The starting design was a 69-residue minibinder of two helices joined by a loop, modelled against a LAGLIDADG homing endonuclease domain-containing protein from Chlorophyta. All structures and binding outcomes below were computed, and none was measured.

Target sequence: MDQYKSFHCINAMQLQAQWIVGFVDGEGCFHIGIHKNQKLALGYQVLPQFTVVQHERDINVLYALKNFFQCGVVRRNHGNLWCYRVRSIHHLHESILPFFEKHKLKTQKNINFLKFRRVIFLMKKGEHLTQQGFERIQKIQSQMNKNKSI

Starting binder: MEEKEEELERETKNFLKNASGIIKEIEKVAKSPPKELSTKRKIELILFLAQDLKSDTEEFIEELEDILK

Folding the sequences together gives this model.
């Protein structure tokens, strides 16, 4: 029992890097939200996030991603759709970015990833809190919207 | 039960690692010389980092509530 449980847990928790890259190429989303927030000095809040959405029949893939990256949450969207989501700038910078820097996406999504990465770097330096930096982020975000796929 | 204990240990370890990183960044900003960062800029950066920590903590609480079930 203990030996089988240990082997099964290791298998259930292991995803290979190339599999994750291919899956995220198809199903992943690097998103930069910009929302009005009058409590902030510039009137806007920048909200980057990395997400993967799956039907509940494939929810185990979402938990496998959470276990692989050691961050983020798995939450229901609506109906039968669930989401693996990473929103913390710290988690994005320390866990998500290094993985896709080492294991590059093979589709147009790599272009969006690189723009997403640039936004995260600017935010780590606080540039989103200055007018000039915020405008730079808005420009990057508008270029990402042109690359939105299905 | 033992699965819940393993999940608790993993989630707590991940939270503490990530939270300590954010807290260290807050300390660095607070200790910056006035010539390098204005008081207004320090407040803005610390507020951003504190909001990031708050969001991380709220997600951790949700994970604990799920484990408790």
């Amino acid at each position: 029992m203990d030996q089988y449980k240990s082997f099964h847990c290791i298998n259930a928790m292991q995803l290979q890097a190339q599999w994750i890259v291919g899956f995220v190429d198809g199903e992943g989303c690097f998103h930069i939200g910009i929302h009005k927030n009058q409590k902030l000095a510039l009137g806007y809040q920048v909200l980057p996030q990395f997400t993967v959405v799956q039907h509940e029949r494939d929810i185990n893939v979402l938990y496998a991603l959470k276990n692989f990256f050691q961050c983020g949450v798995v939450r229901r969207n609506h109906g039968n759709l669930w989401c693996y989501r990473v929103r913390s700038i710290h988690h994005l910078h320390e866990s998500i970015l290094p993985f896709f820097e080492k294991h590059k996406l093979k589709t147009q999504k790599n272009i969006n990833f690189l723009k997403f990465r640039r936004v995260i770097f600017l935010m780590k330096k606080g540039e989103h809190l200055t007018q000039q930096g915020f405008e730079r982020i808005q420009k990057i975000q508008s270029q990402m919207n042109k690359n939105k796929s299905i | 039960m033992e699965e819940k204990e393993e999940e608790l240990e993993r989630e707590t370890k991940n939270f503490l690692k990530n939270a300590s990183g954010i807290i260290k960044e807050i300390e660095k900003v607070a200790k910056s010389p006035p010539k390098e960062l204005s008081t207004k800029r320090k407040i803005e950066l610390i507020l951003f980092l504190a909001q990031d920590l708050k969001s991380d903590t709220e997600e951790f609480i949700e994970e604990l509530e799920d484990i408790l079930k």

Both helices lay against the target. On the second, binder F48 packed against target I89, M123 and H128, while binder D52 hydrogen-bonded to target S88 and the backbone of I89 and H90. Farther along, an acidic stripe of binder E59, E62, E63 and D66 formed salt bridges with a basic patch of target K66, R75, R85 and R87. On the first helix, E11 paired with target K66, N18 hydrogen-bonded to target H91, I22 rested on target H90, and E25 paired with target K124.

Candidate 1, E62Q, was a predicted improvement and became the baseline. The glutamate on the second helix had formed a salt bridge with target R75, whereas the neutral glutamine simply lay against that arginine. Binder E63 and D66 had also paired with R75, so removing a charge may have eased repulsion among crowded acids.

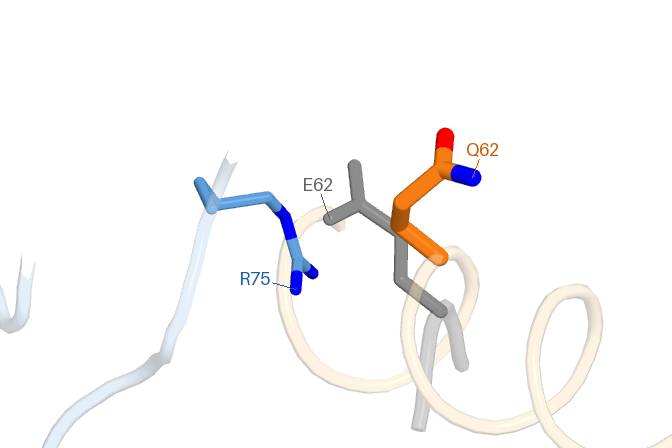
E62Q beside target R75, with the old side chain in gray, the new one in orange and the target in blue. Only one of the repeated predictions is pictured each time, with dashes for its possible hydrogen bonds; only those that persist from model to model count as bonds in the text.

Candidate 2, D66E, showed no real change in computed affinity for the target. The aspartate near the binder's C-terminus had paired with target R75, but the longer glutamate found no lasting partner. That salt bridge therefore seemed to contribute little. The baseline kept D66.

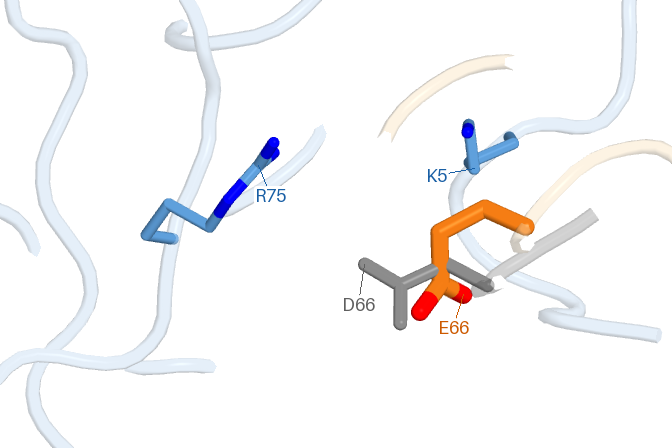
D66E, shown with target K5 and R75.

Following N18I/E25D/Q62E, candidate 3 was expected to bind far less tightly and was dropped. It could not be placed reliably on the target. In the baseline, binder N18 had hydrogen-bonded to target S88 and H91, and binder E25 had engaged target H90 and K124. The mutations removed the first polar group, shortened the second side chain and restored the less favorable charge at 62, and their effects could not be separated.

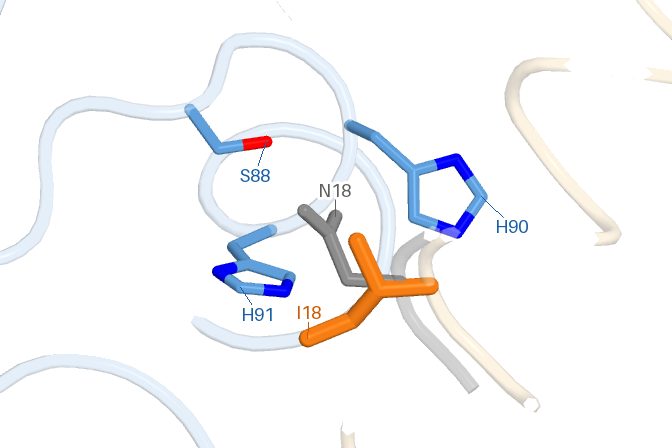
N18I, shown with target S88, H90 and H91.

Candidate 4, the binder with S55L, was a stronger predicted hit and replaced the baseline. The small serine midway along the second helix had only grazed target R87, while leucine packed against both R87 and S88. Nearby, binder D52 gained contacts with target I89 and H90, and binder D56 gained a hydrogen bond to target H91. Leucine probably filled a gap beside the arginine's hydrocarbon stem, outweighing lost contacts with target R85 and L129.

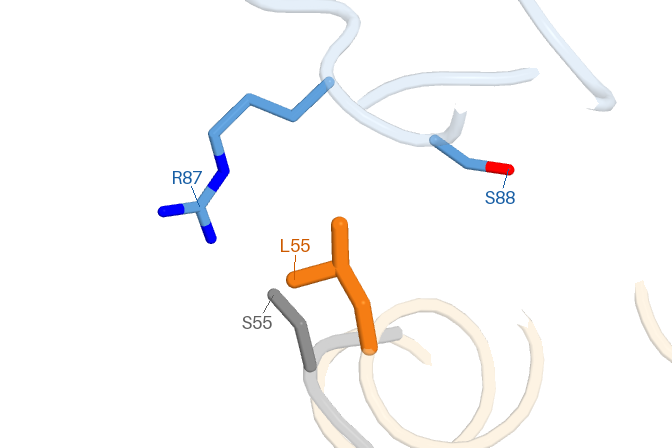
S55L, shown with target R87 and S88.

Candidate 5, E11K, amounted to a large predicted setback and was discarded. The glutamate on the first helix had formed a salt bridge with target K66, and with lysine there, no dependable complex emerged. Placing a positive charge opposite the target's lysine likely turned attraction into repulsion.

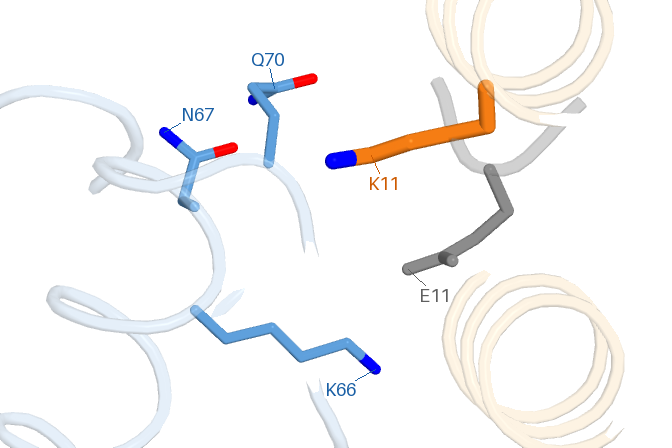
E11K, shown with target K66, N67 and Q70.

Candidate 6, E3S/E6I/L55F, suffered a large loss in modelled affinity and was not kept. Its position on the target was uncertain. Binder E3 and E6 had touched only target I10, the latter faintly, whereas binder L55 had sat centrally against target R87 and S88. A rigid aromatic ring may have been too bulky there, though it was not tested alone.

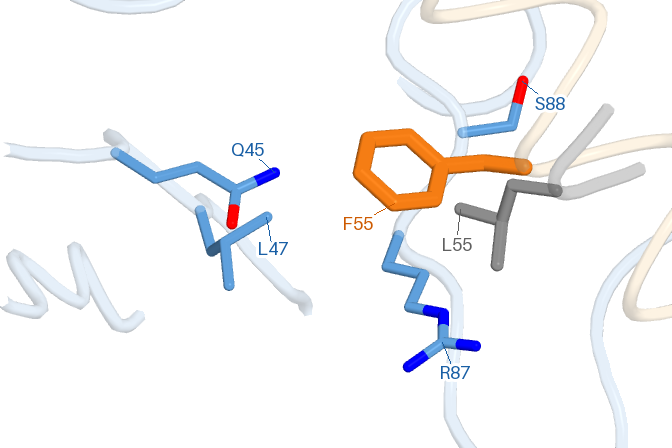
L55F, shown with target Q45, L47, R87 and S88.

After G21M/L55H/Q62E, candidate 7 was predicted to bind much less tightly, leaving the baseline in place. Again no trustworthy arrangement was found. Methionine added bulk where glycine had just brushed target H90, histidine put a polar ring where leucine had packed, and the acid returned beside target R75. Any of these could have contributed.

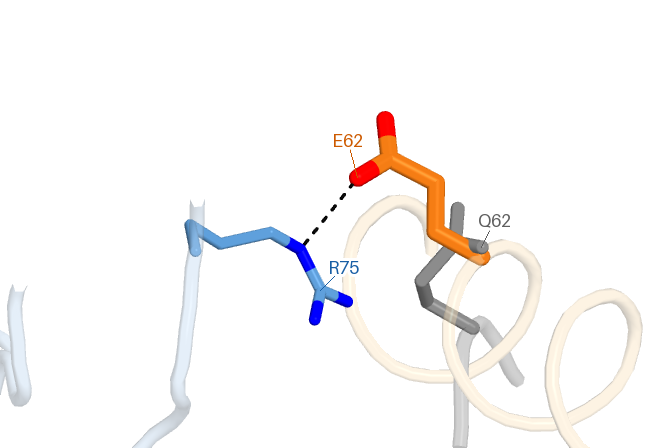
Q62E, shown with target R75.

Candidate 8, carrying L45N, was a far weaker predicted hit than the baseline and was rejected. The leucine, early in the second helix, had only skimmed target K125, G126 and L129, yet the mutant had no convincing bound structure. Such light contacts did not explain the size of the loss. Asparagine is polar and a poor helix former, so it may have disturbed the binder's own fold.

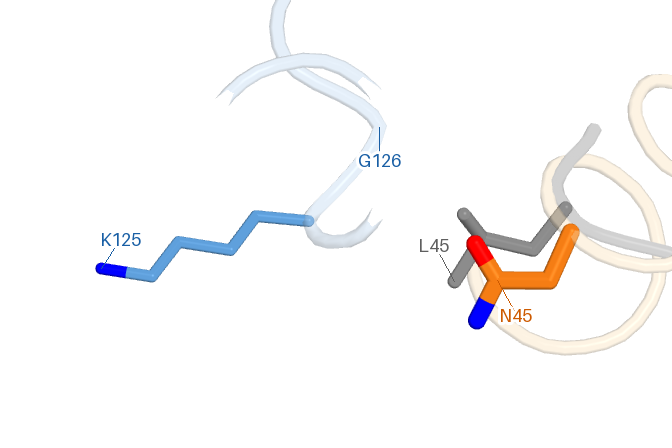
L45N, shown with target K125 and G126.

For candidate 9, D56V, the computed result was an improvement, and it was carried forward. The aspartate on the second helix had hydrogen-bonded to target H91, and valine packed against the same histidine instead. Burying a carboxylate means stripping away tightly held water, so a nonpolar neighbor for that ring may have been worth more than the hydrogen bond.

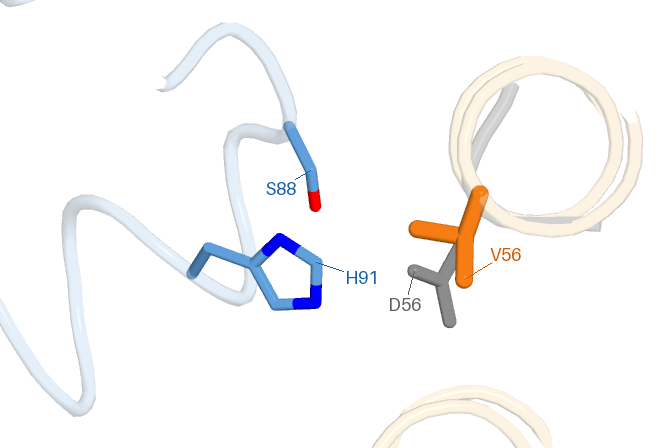
D56V, shown with target S88 and H91.

Candidate 10, E6F/E25W/F48Q, showed a steep fall in predicted affinity and was set aside. Binder F48 had spanned target I89, M123 and H128, but glutamine reached only H128. Tryptophan at 25 gave up the hydrogen bond to target H90 and the salt bridge to K124, which it scarcely touched. Either loss could have mattered, and new contacts, including binder F6 against target I10, did not compensate.

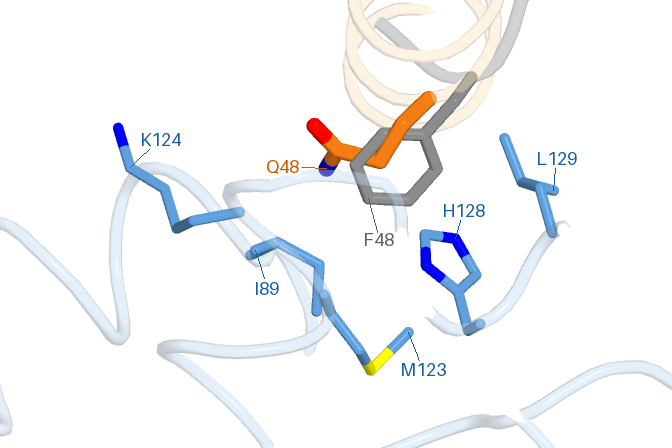
F48Q, shown with target I89, M123, K124, H128 and L129.

Following E11V, candidate 11 was expected to bind about as tightly as the baseline, which stayed unchanged. Valine lost the salt bridge to target K66 and made no stable contact, while polar contacts elsewhere were both gained and lost. Set beside E11K, this suggested that the acid was dispensable and that the earlier damage came from introducing a positive charge.

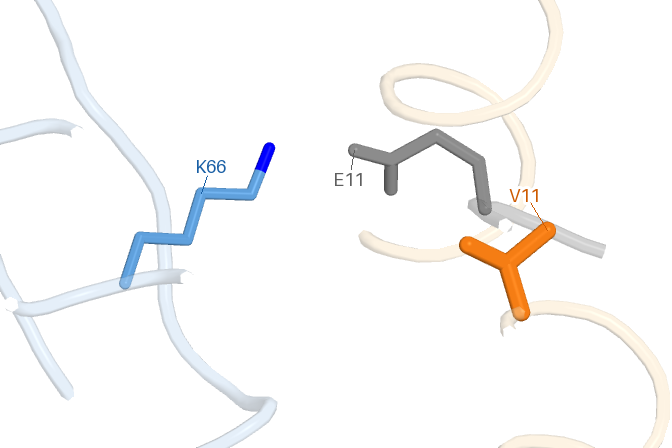
E11V, shown with target K66.

Candidate 12, the binder with N18I/L37Y/R41F, was a stronger hit in the predictions and became the baseline. Isoleucine at 18 traded a hydrogen bond to target H91 for broader packing across H90, H91 and E94. At the start of the second helix, phenylalanine replaced arginine's hydrogen bonds to the backbone of target K125 and G126, lying instead against G126 and L129. Binder position 37, in the loop, had no persistent target contact before or after. Wider nonpolar coverage was a plausible cause, but no single mutation could be credited.

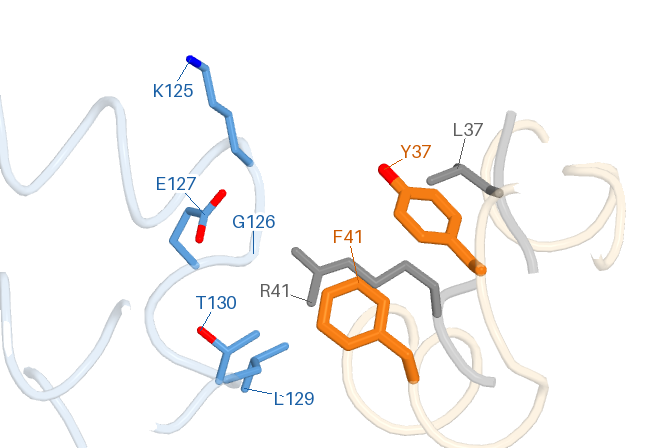
R41F and L37Y, shown with target K125, G126, E127, L129 and T130.

Candidate 13, V56I, came out as a neutral change in predicted binding, so valine stayed. Both side chains rested on target H91, and isoleucine's extra carbon found no new partner. Valine apparently already covered the useful surface.

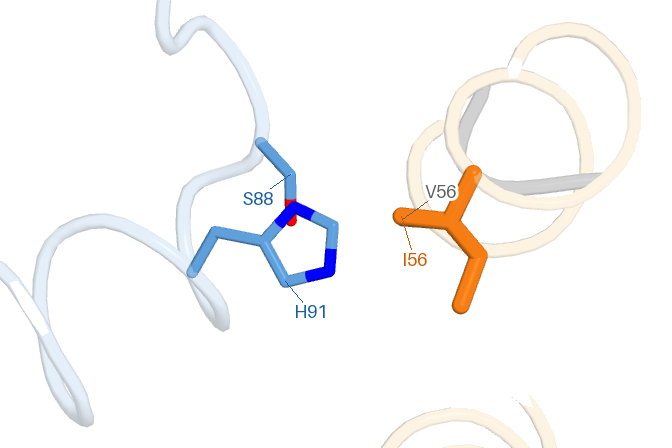
V56I, shown with target S88 and H91.

Candidate 14, G21I/E25D/D66E, gained computed affinity and was adopted. Binder G21 had lacked a regular contact, whereas isoleucine reached target E94 and may also have steadied the first helix. Aspartate at 25 kept the hydrogen bond to target H90 and the salt bridge to K124, though it no longer packed against H90. Binder E66 lost its link to target R75, as in the neutral candidate 2, making G21I a likely but unproven source of the gain. With N18I and E25D now both accommodated, suspicion for candidate 3 shifted toward Q62E or that particular combination.

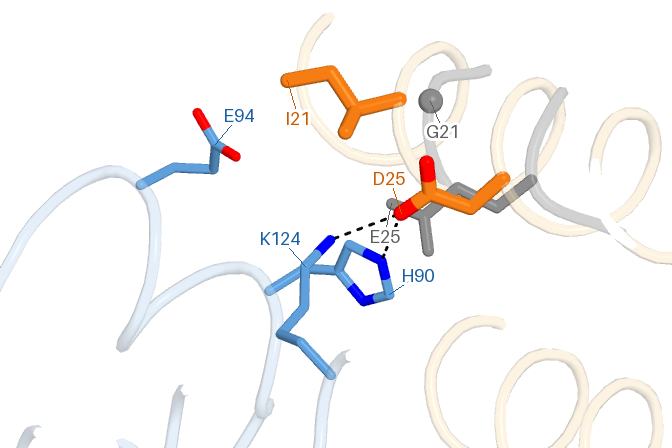
E25D and G21I, shown with target H90, E94 and K124.

With I21V/D25V/V56L, candidate 15 was predicted to bind far less tightly and was dropped. The shorter valine at 21 lost target E94 and only brushed H90. Valine at 25 could form neither the hydrogen bond to target H90 nor the salt bridge to K124, while leucine at 56 still met target H91. As in candidate 10, a large loss accompanied removal of the acid at 25, although neither candidate isolated it.

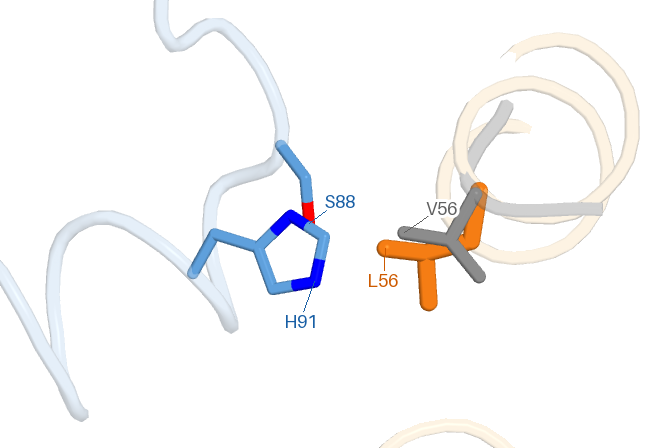
V56L, shown with target S88 and H91.

Candidate 16, bearing E2H/R10K/D52E, was a weaker modelled hit than the baseline and was not retained. Binder position 2 stayed out of contact, and lysine at 10 kept the packing against target Q70 while adding a hydrogen bond to N67. Glutamate at 52 preserved the hydrogen bonds to target S88, I89 and H90. The contacts thus offered no clear explanation, though the longer acid may have fitted that site with some strain.

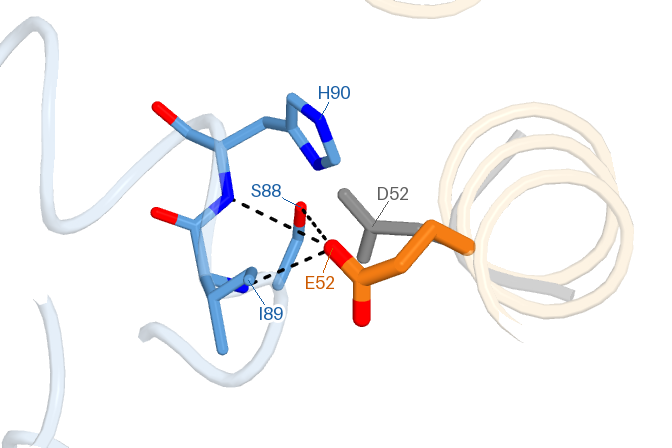
D52E, shown with target S88, I89 and H90.

For candidate 17, E3K, the prediction was neutral, and the baseline stood. Neither glutamate nor lysine held a contact with the target from this spot near the binder's N-terminus. Unlike position 11, it had no charged partner, which probably made the reversal harmless.

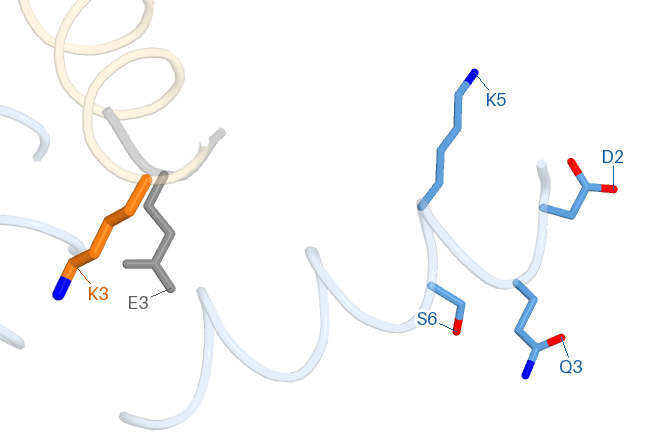
E3K, shown with target D2, Q3, K5 and S6.

Candidate 18, E6L/I21E/L45I, lost predicted affinity and was discarded. Leucine at 6 picked up target I10, and isoleucine at 45 maintained the contact with target L129. Glutamate at 21, however, no longer lay against target E94, and binder I18 lost that contact too. Repulsion between the two glutamates was a reasonable inference, although the other mutations could not be cleared.

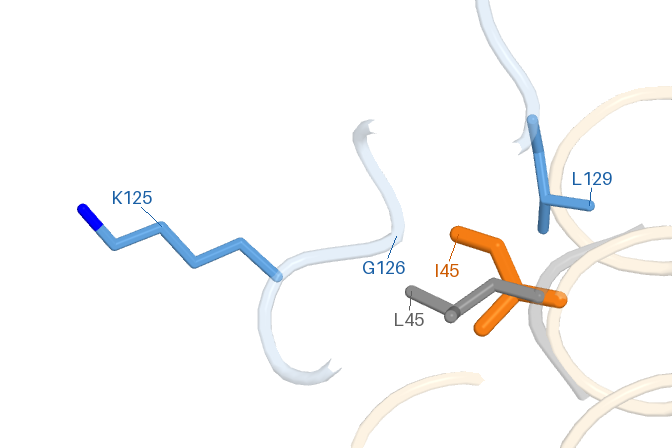
L45I, shown with target K125, G126 and L129.

Following E6Q/I18L/L49F, candidate 19 was expected to bind about as tightly as the baseline and was not adopted. Binder position 6 remained without a steady partner. Leucine at 18 kept target H90 and H91 but lost E94, while phenylalanine at 49 turned a glancing contact with target H90 into fuller packing. The changes may have cancelled, or each may have mattered little.

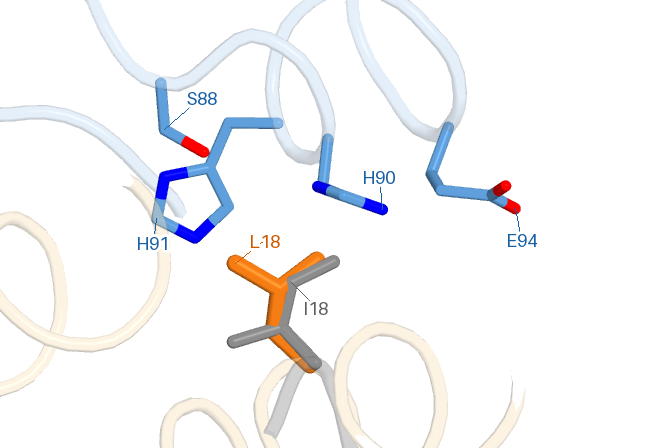
I18L, shown with target S88, H90, H91 and E94.

The best design overall was candidate 14, which differed from the start by N18I/G21I/E25D/L37Y/R41F/S55L/D56V/E62Q/D66E. Its predicted binding was far better than that of the starting design, and its interface was modelled with confidence.

Final binder: MEEKEEELERETKNFLKIASIIIKDIEKVAKSPPKEYSTKFKIELILFLAQDLKLVTEEFIQELEEILK

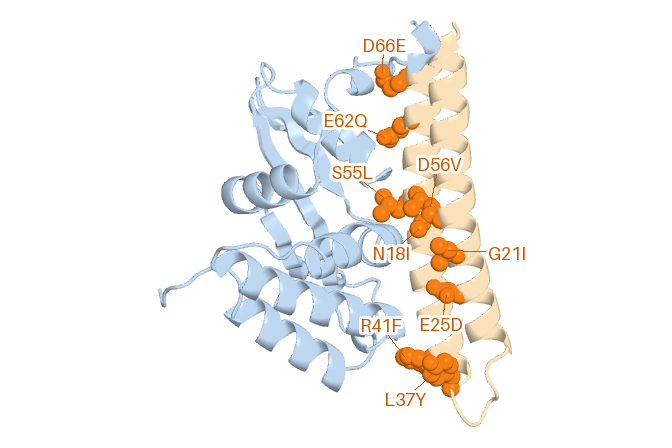
The whole final complex, with the target in pale blue, the binder in pale orange and the side chains that differ from the start as orange spheres.

Taken together, the predictions favored a binder that surrounded target R87 through H91 with nonpolar side chains while keeping well-placed acids. Aspartate at binder 52 hydrogen-bonded to target S88, I89 and H90, and either aspartate or glutamate at binder 25 linked target H90 and K124. The clearest packing gains came from leucine at 55, against target R87 and S88, and valine at 56, against target H91, where isoleucine served equally well. Evidence from combined mutations also supported isoleucine or leucine at 18, isoleucine at 21 beside target E94, and phenylalanines at 41 and 48 over the surface formed by target I89, M123, G126, H128 and L129.

Toward target K66 and R75, the predictions did not reward every salt bridge. Binder E63 paired with both in the final design, but neutral glutamine was preferred at 62, and the bridges from 11 and 66 could each be spared. The predictions argued directly against lysine at binder 11 and asparagine at 45. Less certainly, because other mutations came with them, they disfavored a ring at 55, a polar residue at 48, glutamate at 21 or 52, and loss of the acid at 25.